The target is an Lrp/AsnC family transcriptional regulator from the TACK group.

Target sequence: MLEAFIAVSVRPSSTTDLKRSFSANEKIKEVFYVTGEFDFLMKVEAANTFELAKIIEGLRSQEGVENTVTFIVLEKLK

Starting minibinder: GSRSIRVRRWMEADPDGNVSVLVEVTDPDGESEILEFRILFSDPEAARREAYEIADDLVEIALLVFLSR

The predicted pose of the binder on its target:
Amino acid sequence: MLEAFIAVSVRPSSTTDLKRSFSANEKIKEVFYVTGEFDFLMKVEAANTFELAKIIEGLRSQEGVENTVTFIVLEKLK
Amino acid sequence: GSRSIRVRRWMEADPDGNVSVLVEVTDPDGESEILEFRILFSDPEAARREAYEIADDLVEIALLVFLSR
């Protein structure tokens, strides 16, 4: 089981459509519209590296998504 | 020239101890894409050690992302 957080930056004109798309995506466990360097922060779980790669590619291929940064969870402290 | 996919990986660290593993995948036509994976530890040396331990997995993920396009 791989856990990761993915920070996503998006084109401003795509924000409303992407909020809807991300909210409907069952592979995303939690998604937040945030302040700061990125527009969205989301938690994902994947059974393996192939499944995680499919999630990342799916995000990067959506119109309006400009970049992703993946934080691999090494240890859950709580 | 090469007619194969080329992969390059490196690490970047800042003074606060954040370590990123960056993986660049370049197709035979010279087009490339960079994926960034960020590793957070309270100890920068531990972060680098973990980055080395998982680097091959991160390259695999980046290649799979690129090939899935």

None of these binders has been made or assayed; all structures and binding effects are predictions.

## Design 1: L35I, F41Y

Binder Leu35, on strand 3, rests against target Arg60, and loop residue Phe41 against target Leu74. With L35I and F41Y, predicted binding ends up about the same, so the starting sequence remains the current lead. Ile35 keeps the Arg60 contact, while Tyr41 has no steady partner, suggesting that the ring's contact is dispensable.

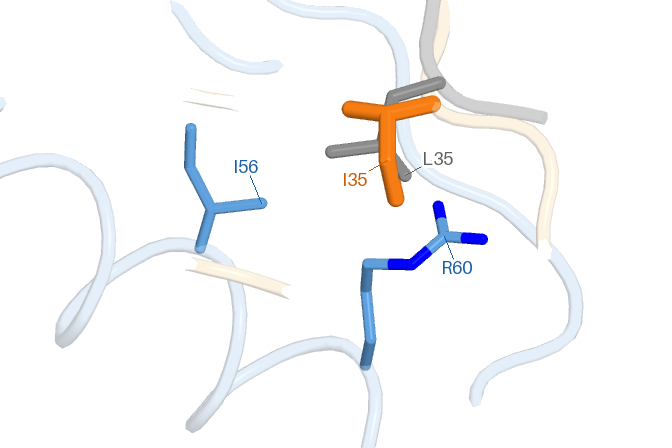
L35I beside target Ile56 and Arg60, with the old side chain gray, the new one orange and target residues blue. Throughout, dashed lines are the polar contacts of just the one model drawn; only those that persist from model to model count as bonds in the text.

## Design 2: E36S, F41V

Binder Glu36 touches target Val69 and shares a backbone hydrogen bond with Thr70; binder Phe41 meets target Leu74. According to the model, E36S with F41V decreases binding. Ser36 keeps both interactions and Val41 loses Leu74. Design 1 tolerates that loss, so the contacts leave the decline unexplained.

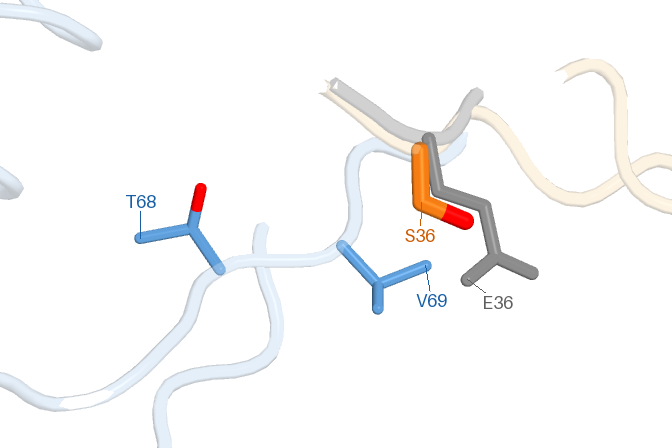
E36S beside target Thr68 and Val69.

## Design 3: I34T, D57M

Binder Ile34 only grazes target Arg60, as Asp57 on helix 1 does target Thr49. If I34T and D57M are introduced, the predicted verdict is improvement, and this becomes the current lead. Thr34 makes a backbone hydrogen bond to Arg60. Met57 lies against target Thr49 and Ile72, taking over the latter from binder Phe37 and Leu58. A flexible nonpolar chain probably suits this patch better than a carboxylate, though neither substitution is tested alone.

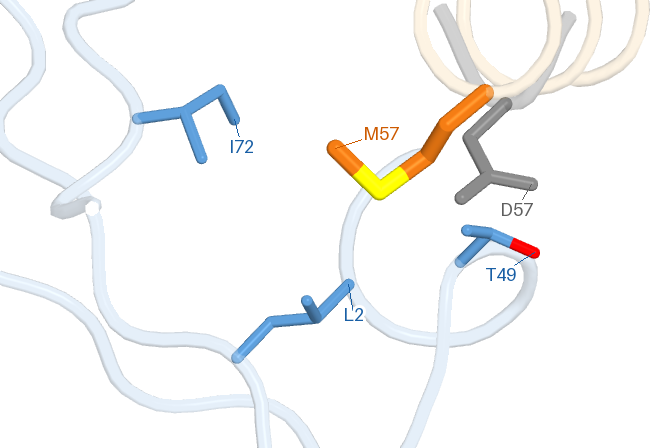
D57M among target Leu2, Thr49 and Ile72.

## Design 4: M57Q, R69Y

Binder Met57 spans target Thr49 and Ile72, while the terminal Arg69 brushes target Glu57. With M57Q and R69Y, the binder is expected to bind less avidly than the current lead. Gln57 retains only Thr49, and Tyr69 finds no lasting contact. The polar amide may be a poorer partner for Ile72.

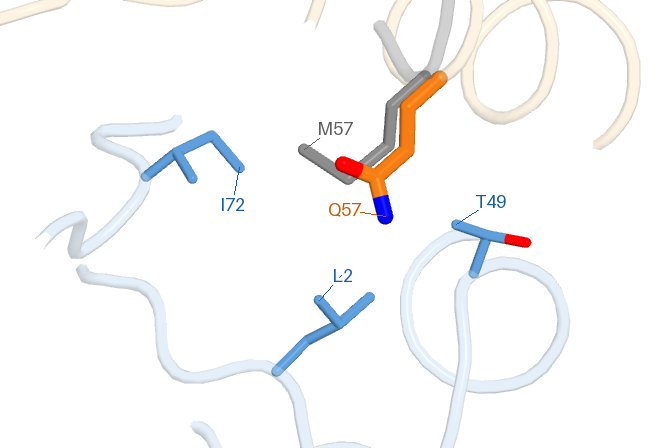
M57Q among target Leu2, Thr49 and Ile72.

## Design 5: F37H, R38Y, I61F

Binder Phe37 contacts target Thr70, and binder Ile61 meets target Thr49 and Ala53. Binder Arg38 forms a salt bridge with target Glu37, lies along Val69 and Phe71, and pairs backbones with Thr70. With F37H, R38Y and I61F, predicted binding ends up far worse. The binder cannot be placed reliably, so a lost salt bridge or crowding by Phe61 remains conjecture.

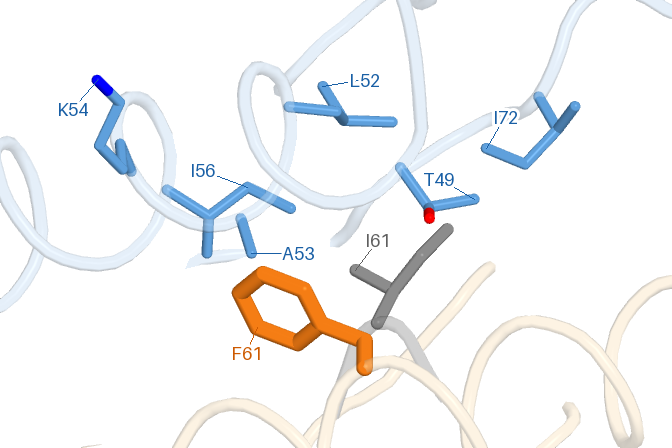
I61F overlaid on the earlier pose, with target Thr49, Ala53, Ile56 and Ile72.

## Design 6: F37H, L40G, L58Y, R69K

Binder Phe37 and Leu40 sit against target Thr70 and Phe71, respectively; binder Leu58 and Arg69 skim target Ile72 and Glu57. In the model, F37H, L40G, L58Y and R69K sharply decrease binding. No dependable arrangement emerges. Losing nonpolar surface at positions 37 and 40 may contribute.

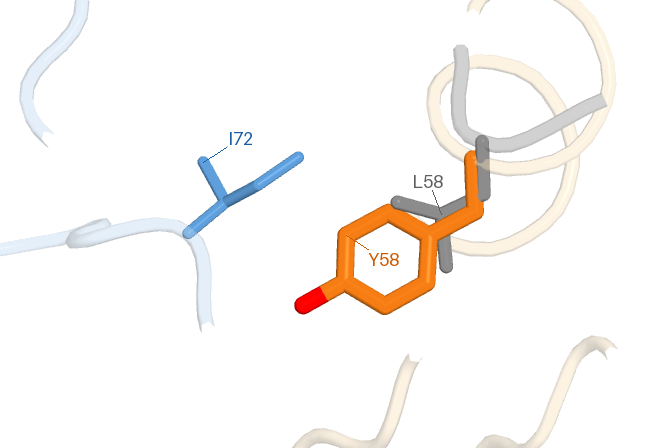
L58Y beside target Ile72.

## Design 7: R38K, I54G, L64V, S68T

Binder Arg38 pairs with target Glu37. On the binder's helix, Ile54 touches target Leu74, Leu64 covers target Thr49, Phe50 and Ala53, and Ser68 meets target Glu57. If R38K, I54G, L64V and S68T are introduced, the prediction is severe impairment. Lys38 loses the salt bridge despite its charge, Gly54 loses Leu74, Val64 loses Thr49, and Thr68 hardly reaches Glu57. These losses probably add up, and glycine may also destabilize the helix.

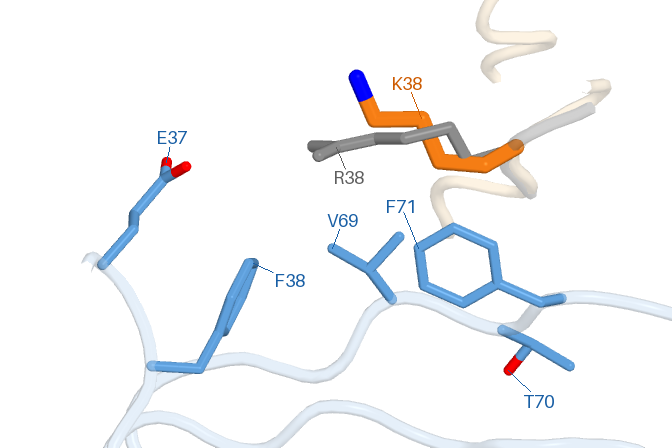
R38K with target Glu37, Val69, Thr70 and Phe71.

## Design 8: L35N, P44A

Binder Leu35 leans on target Arg60; binder Pro44 has no steady target contact. The binder with L35N and P44A is expected to bind less tightly than the current lead. Asn35 only brushes target Ile56 and Arg60, and binder Leu40 loses target Phe71. Since isoleucine is tolerated, position 35 may need a sizable nonpolar side chain.

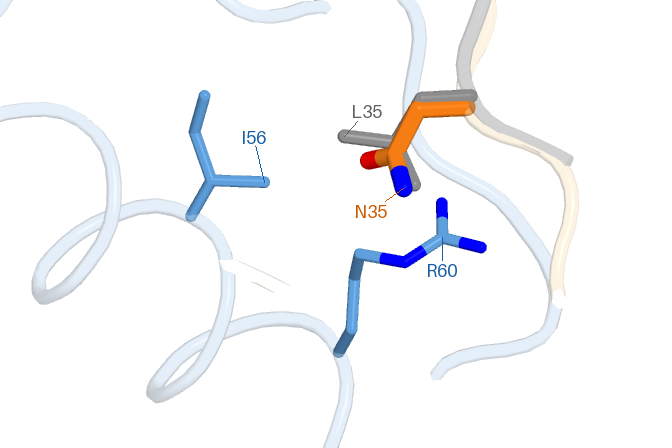
L35N beside target Ile56 and Arg60.

## Design 9: R38L, L40Y, L58Y, V65K

Binder Arg38 pairs with target Glu37, binder Leu40 meets target Phe71, and binder Leu58 grazes target Ile72. Binder Val65 nestles among target Ala53, Ile56 and Glu57. With R38L, L40Y, L58Y and V65K, computed binding ends up far worse, and the binder's position is uncertain. Removing the salt bridge and putting lysine into a partly nonpolar site are plausible causes.

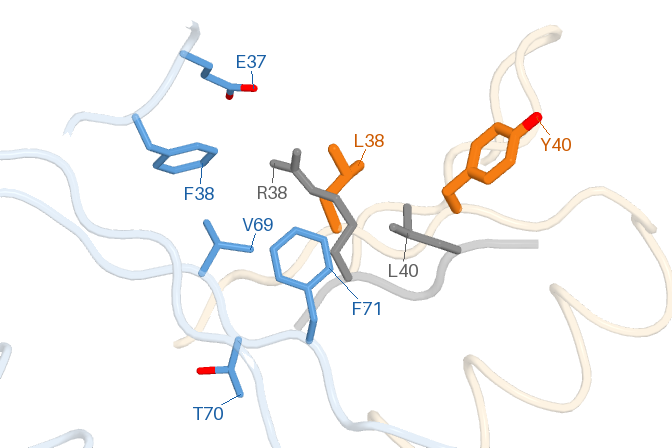
R38L and L40Y overlaid on the earlier pose, with target Glu37, Val69 and Phe71.

## Design 10: E36S, R69Y

Binder Glu36 adjoins target Val69 and Thr70, while binder Arg69 skims target Glu57. According to the model, E36S with R69Y greatly decreases binding. Ser36 keeps its contacts and Tyr69 grazes target Phe50. Elsewhere, binder Arg38 loses its salt bridge and Met57 leaves target Ile72, so the damage may be indirect.

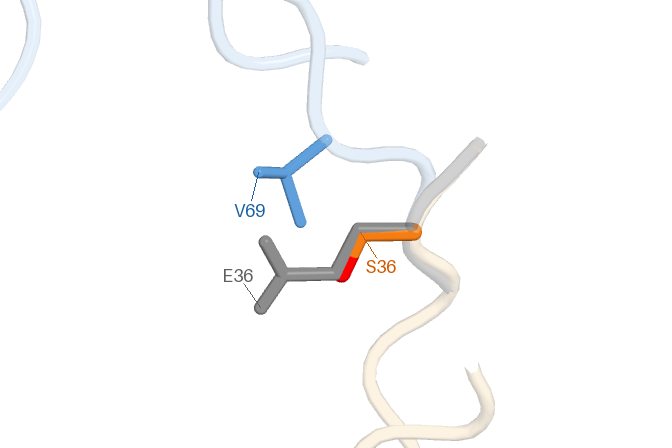
E36S beside target Val69.

## Design 11: R38Y, I61S

Binder Arg38 engages target Glu37 and the Val69 to Phe71 stretch; binder Ile61 covers target Thr49 and Ala53. If R38Y and I61S are introduced, the predicted verdict is major impairment, without a trustworthy complex. Tyrosine cannot form the salt bridge and serine offers little nonpolar surface, so both strand and helix may lose their grip.

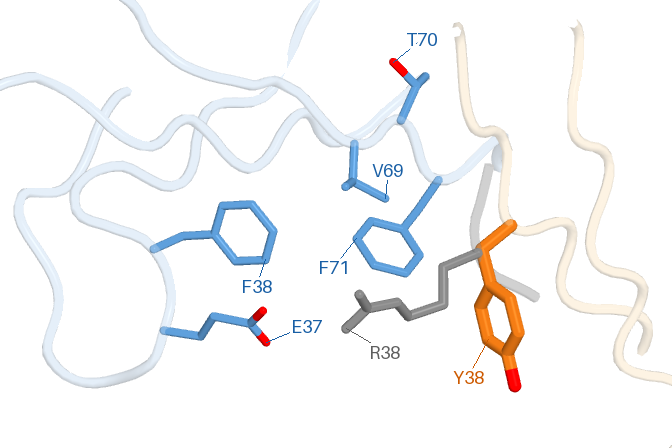
R38Y with target Glu37, Val69, Thr70 and Phe71.

## Design 12: F37L, S68D

Binder Phe37 touches target Thr70, and binder Ser68 touches target Glu57. With F37L and S68D, the binder is expected to bind far less avidly than the current lead. Its placement is unresolved. Asp68 might repel Glu57, or leucine might fail to fill the ring's space.

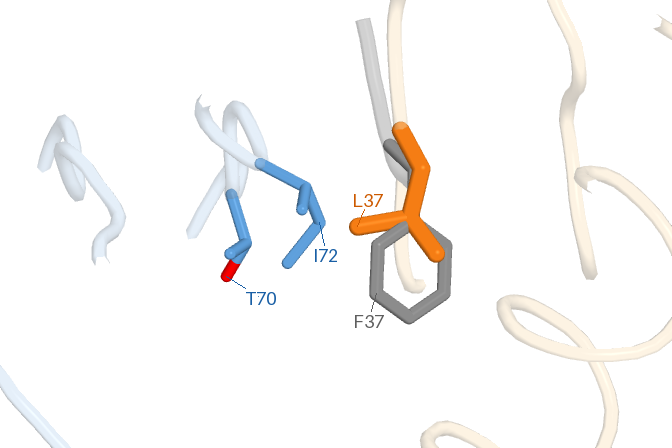
F37L beside target Thr70 and Ile72.

## Design 13: I5L, L22F, E50R, S68L

Binder Ile5 and Leu22 have no steady target contacts; binder Glu50 and Ser68 meet target Leu74 and Glu57, respectively. With I5L, L22F, E50R and S68L, predicted binding ends up better, and all four enter the current lead. Leu5 and Phe22 stay off the interface, and Arg50 retains Leu74. Leu68 spreads over target Phe50, Ala53, Lys54 and Glu57. This broader nonpolar coverage is the likeliest explanation, although it is not isolated.

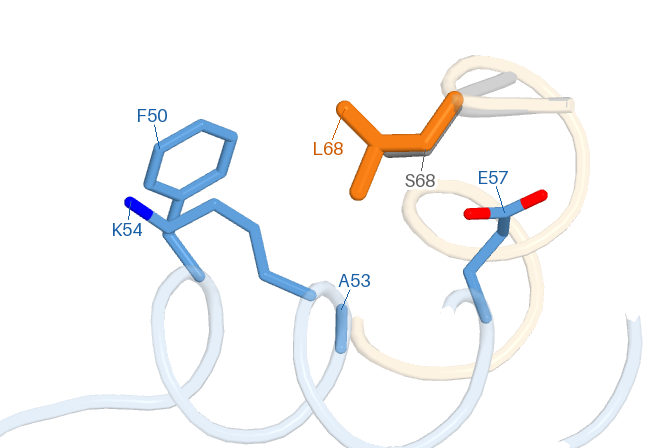
S68L among target Phe50, Ala53, Lys54 and Glu57.

## Design 14: E33D, F41G, Y52E

Binder Glu33 forms a salt bridge with target Arg60; binder Phe41 and Tyr52 have no steady target contact in the current lead. In the model, E33D, F41G and Y52E increase binding, and all three are carried forward. Asp33 keeps the salt bridge, while Gly41 and Glu52 gain no partner. The contacts do not explain the improvement.

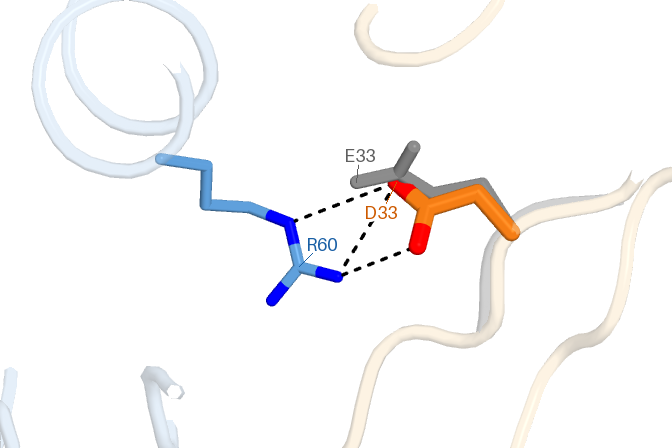
E33D beside target Arg60.

## Design 15: R50P, M57K

Binder Arg50 rests on target Leu74, and binder Met57 on target Thr49 and Ile72. If R50P and M57K are introduced, the prediction is impairment. Pro50 scarcely reaches Leu74 and may distort the helix. Lys57, like glutamine earlier, loses Ile72, again suggesting a nonpolar preference.

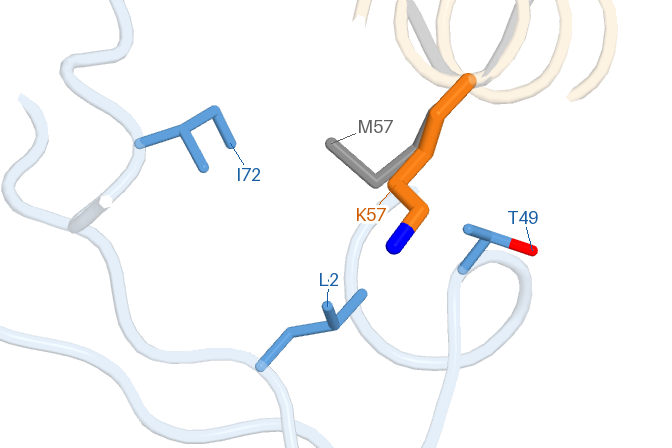
M57K among target Leu2, Thr49 and Ile72.

## Design 16: D33M, L35V, E60D, L68S

Binder Asp33 and Leu35 engage target Arg60, binder Glu60 hydrogen-bonds to target Thr49, and binder Leu68 lies across the target's helix. With D33M, L35V, E60D and L68S, the binder is expected to bind less avidly than the current lead. Met33 touches Arg60 without a salt bridge, Val35 only grazes it, Asp60 loses Thr49, and Ser68 keeps just target Glu57. Any of these losses could contribute.

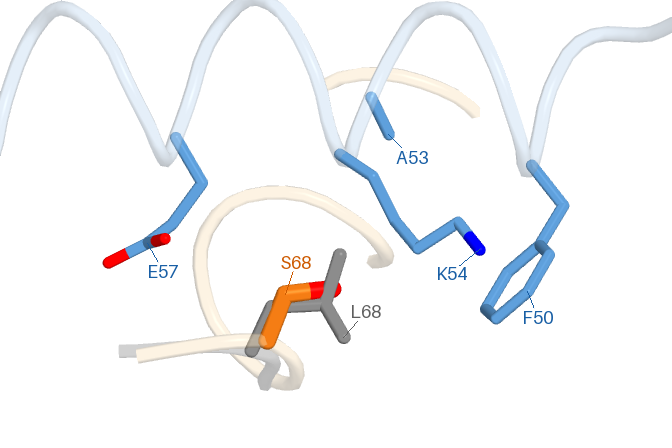
L68S among target Phe50, Ala53, Lys54 and Glu57.

## Design 17: E52Y, L68R

Binder Glu52 has no steady target partner, whereas Leu68 covers target Phe50, Ala53, Lys54 and Glu57. With E52Y and L68R, predicted binding ends up worse. Tyr52 adds no contact, and Arg68 keeps only Lys54 and Glu57. Giving up the nonpolar Phe50 and Ala53 probably matters, though reversing Y52E may too.

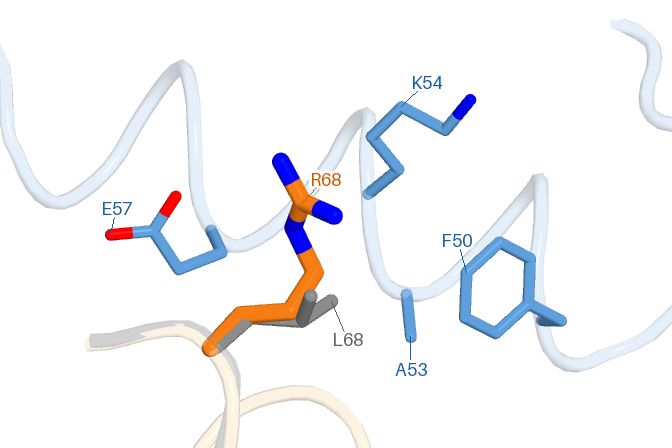
L68R among target Phe50, Ala53, Lys54 and Glu57.

## What the predictions favor

Design 14 is the best overall, with a confidently modelled interface and far better predicted binding than the start. It carries I5L, L22F, E33D, I34T, F41G, E50R, Y52E, D57M and S68L.

Final sequence: GSRSLRVRRWMEADPDGNVSVFVEVTDPDGESDTLEFRILGSDPEAARRRAEEIADMLVEIALLVFLLR

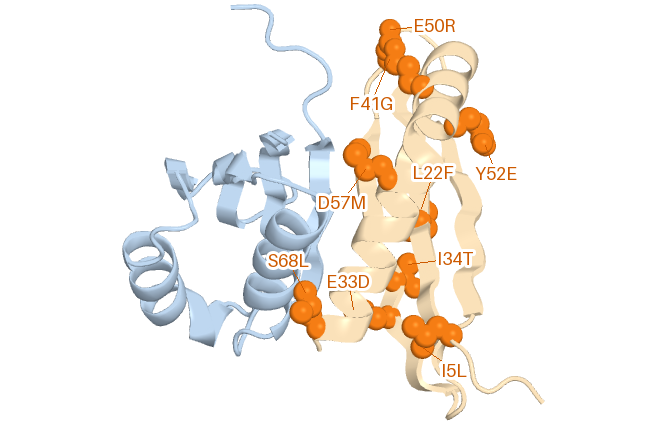
The final complex, with the target pale blue, the binder pale orange and substituted side chains as orange spheres.

Every design combines substitutions, so preferences at single positions are inferred. On binder strand 3, the predictions favor backbone pairing of Glu36 and Arg38 with target Thr70, and arginine at 38 to reach target Glu37. They also favor an acid at 33 and leucine or isoleucine at 35 against target Arg60. Binder Phe37 and the nearby Leu40 supply nonpolar contacts with target Thr70 and Phe71.

On binder helix 1, they favor methionine at 57 against target Thr49 and Ile72, with glutamate at 60 reaching Thr49. The binder's aliphatic Ile61, Leu64, Val65 and Leu68 cover the target's helix from Thr49 to Glu57.

The predictions argue against replacing binder Phe37, Arg38 or Ile61, putting serine at 36, shrinking position 35, placing polar or charged residues at 57 or 68, and introducing glycine or proline into the helix's contact face.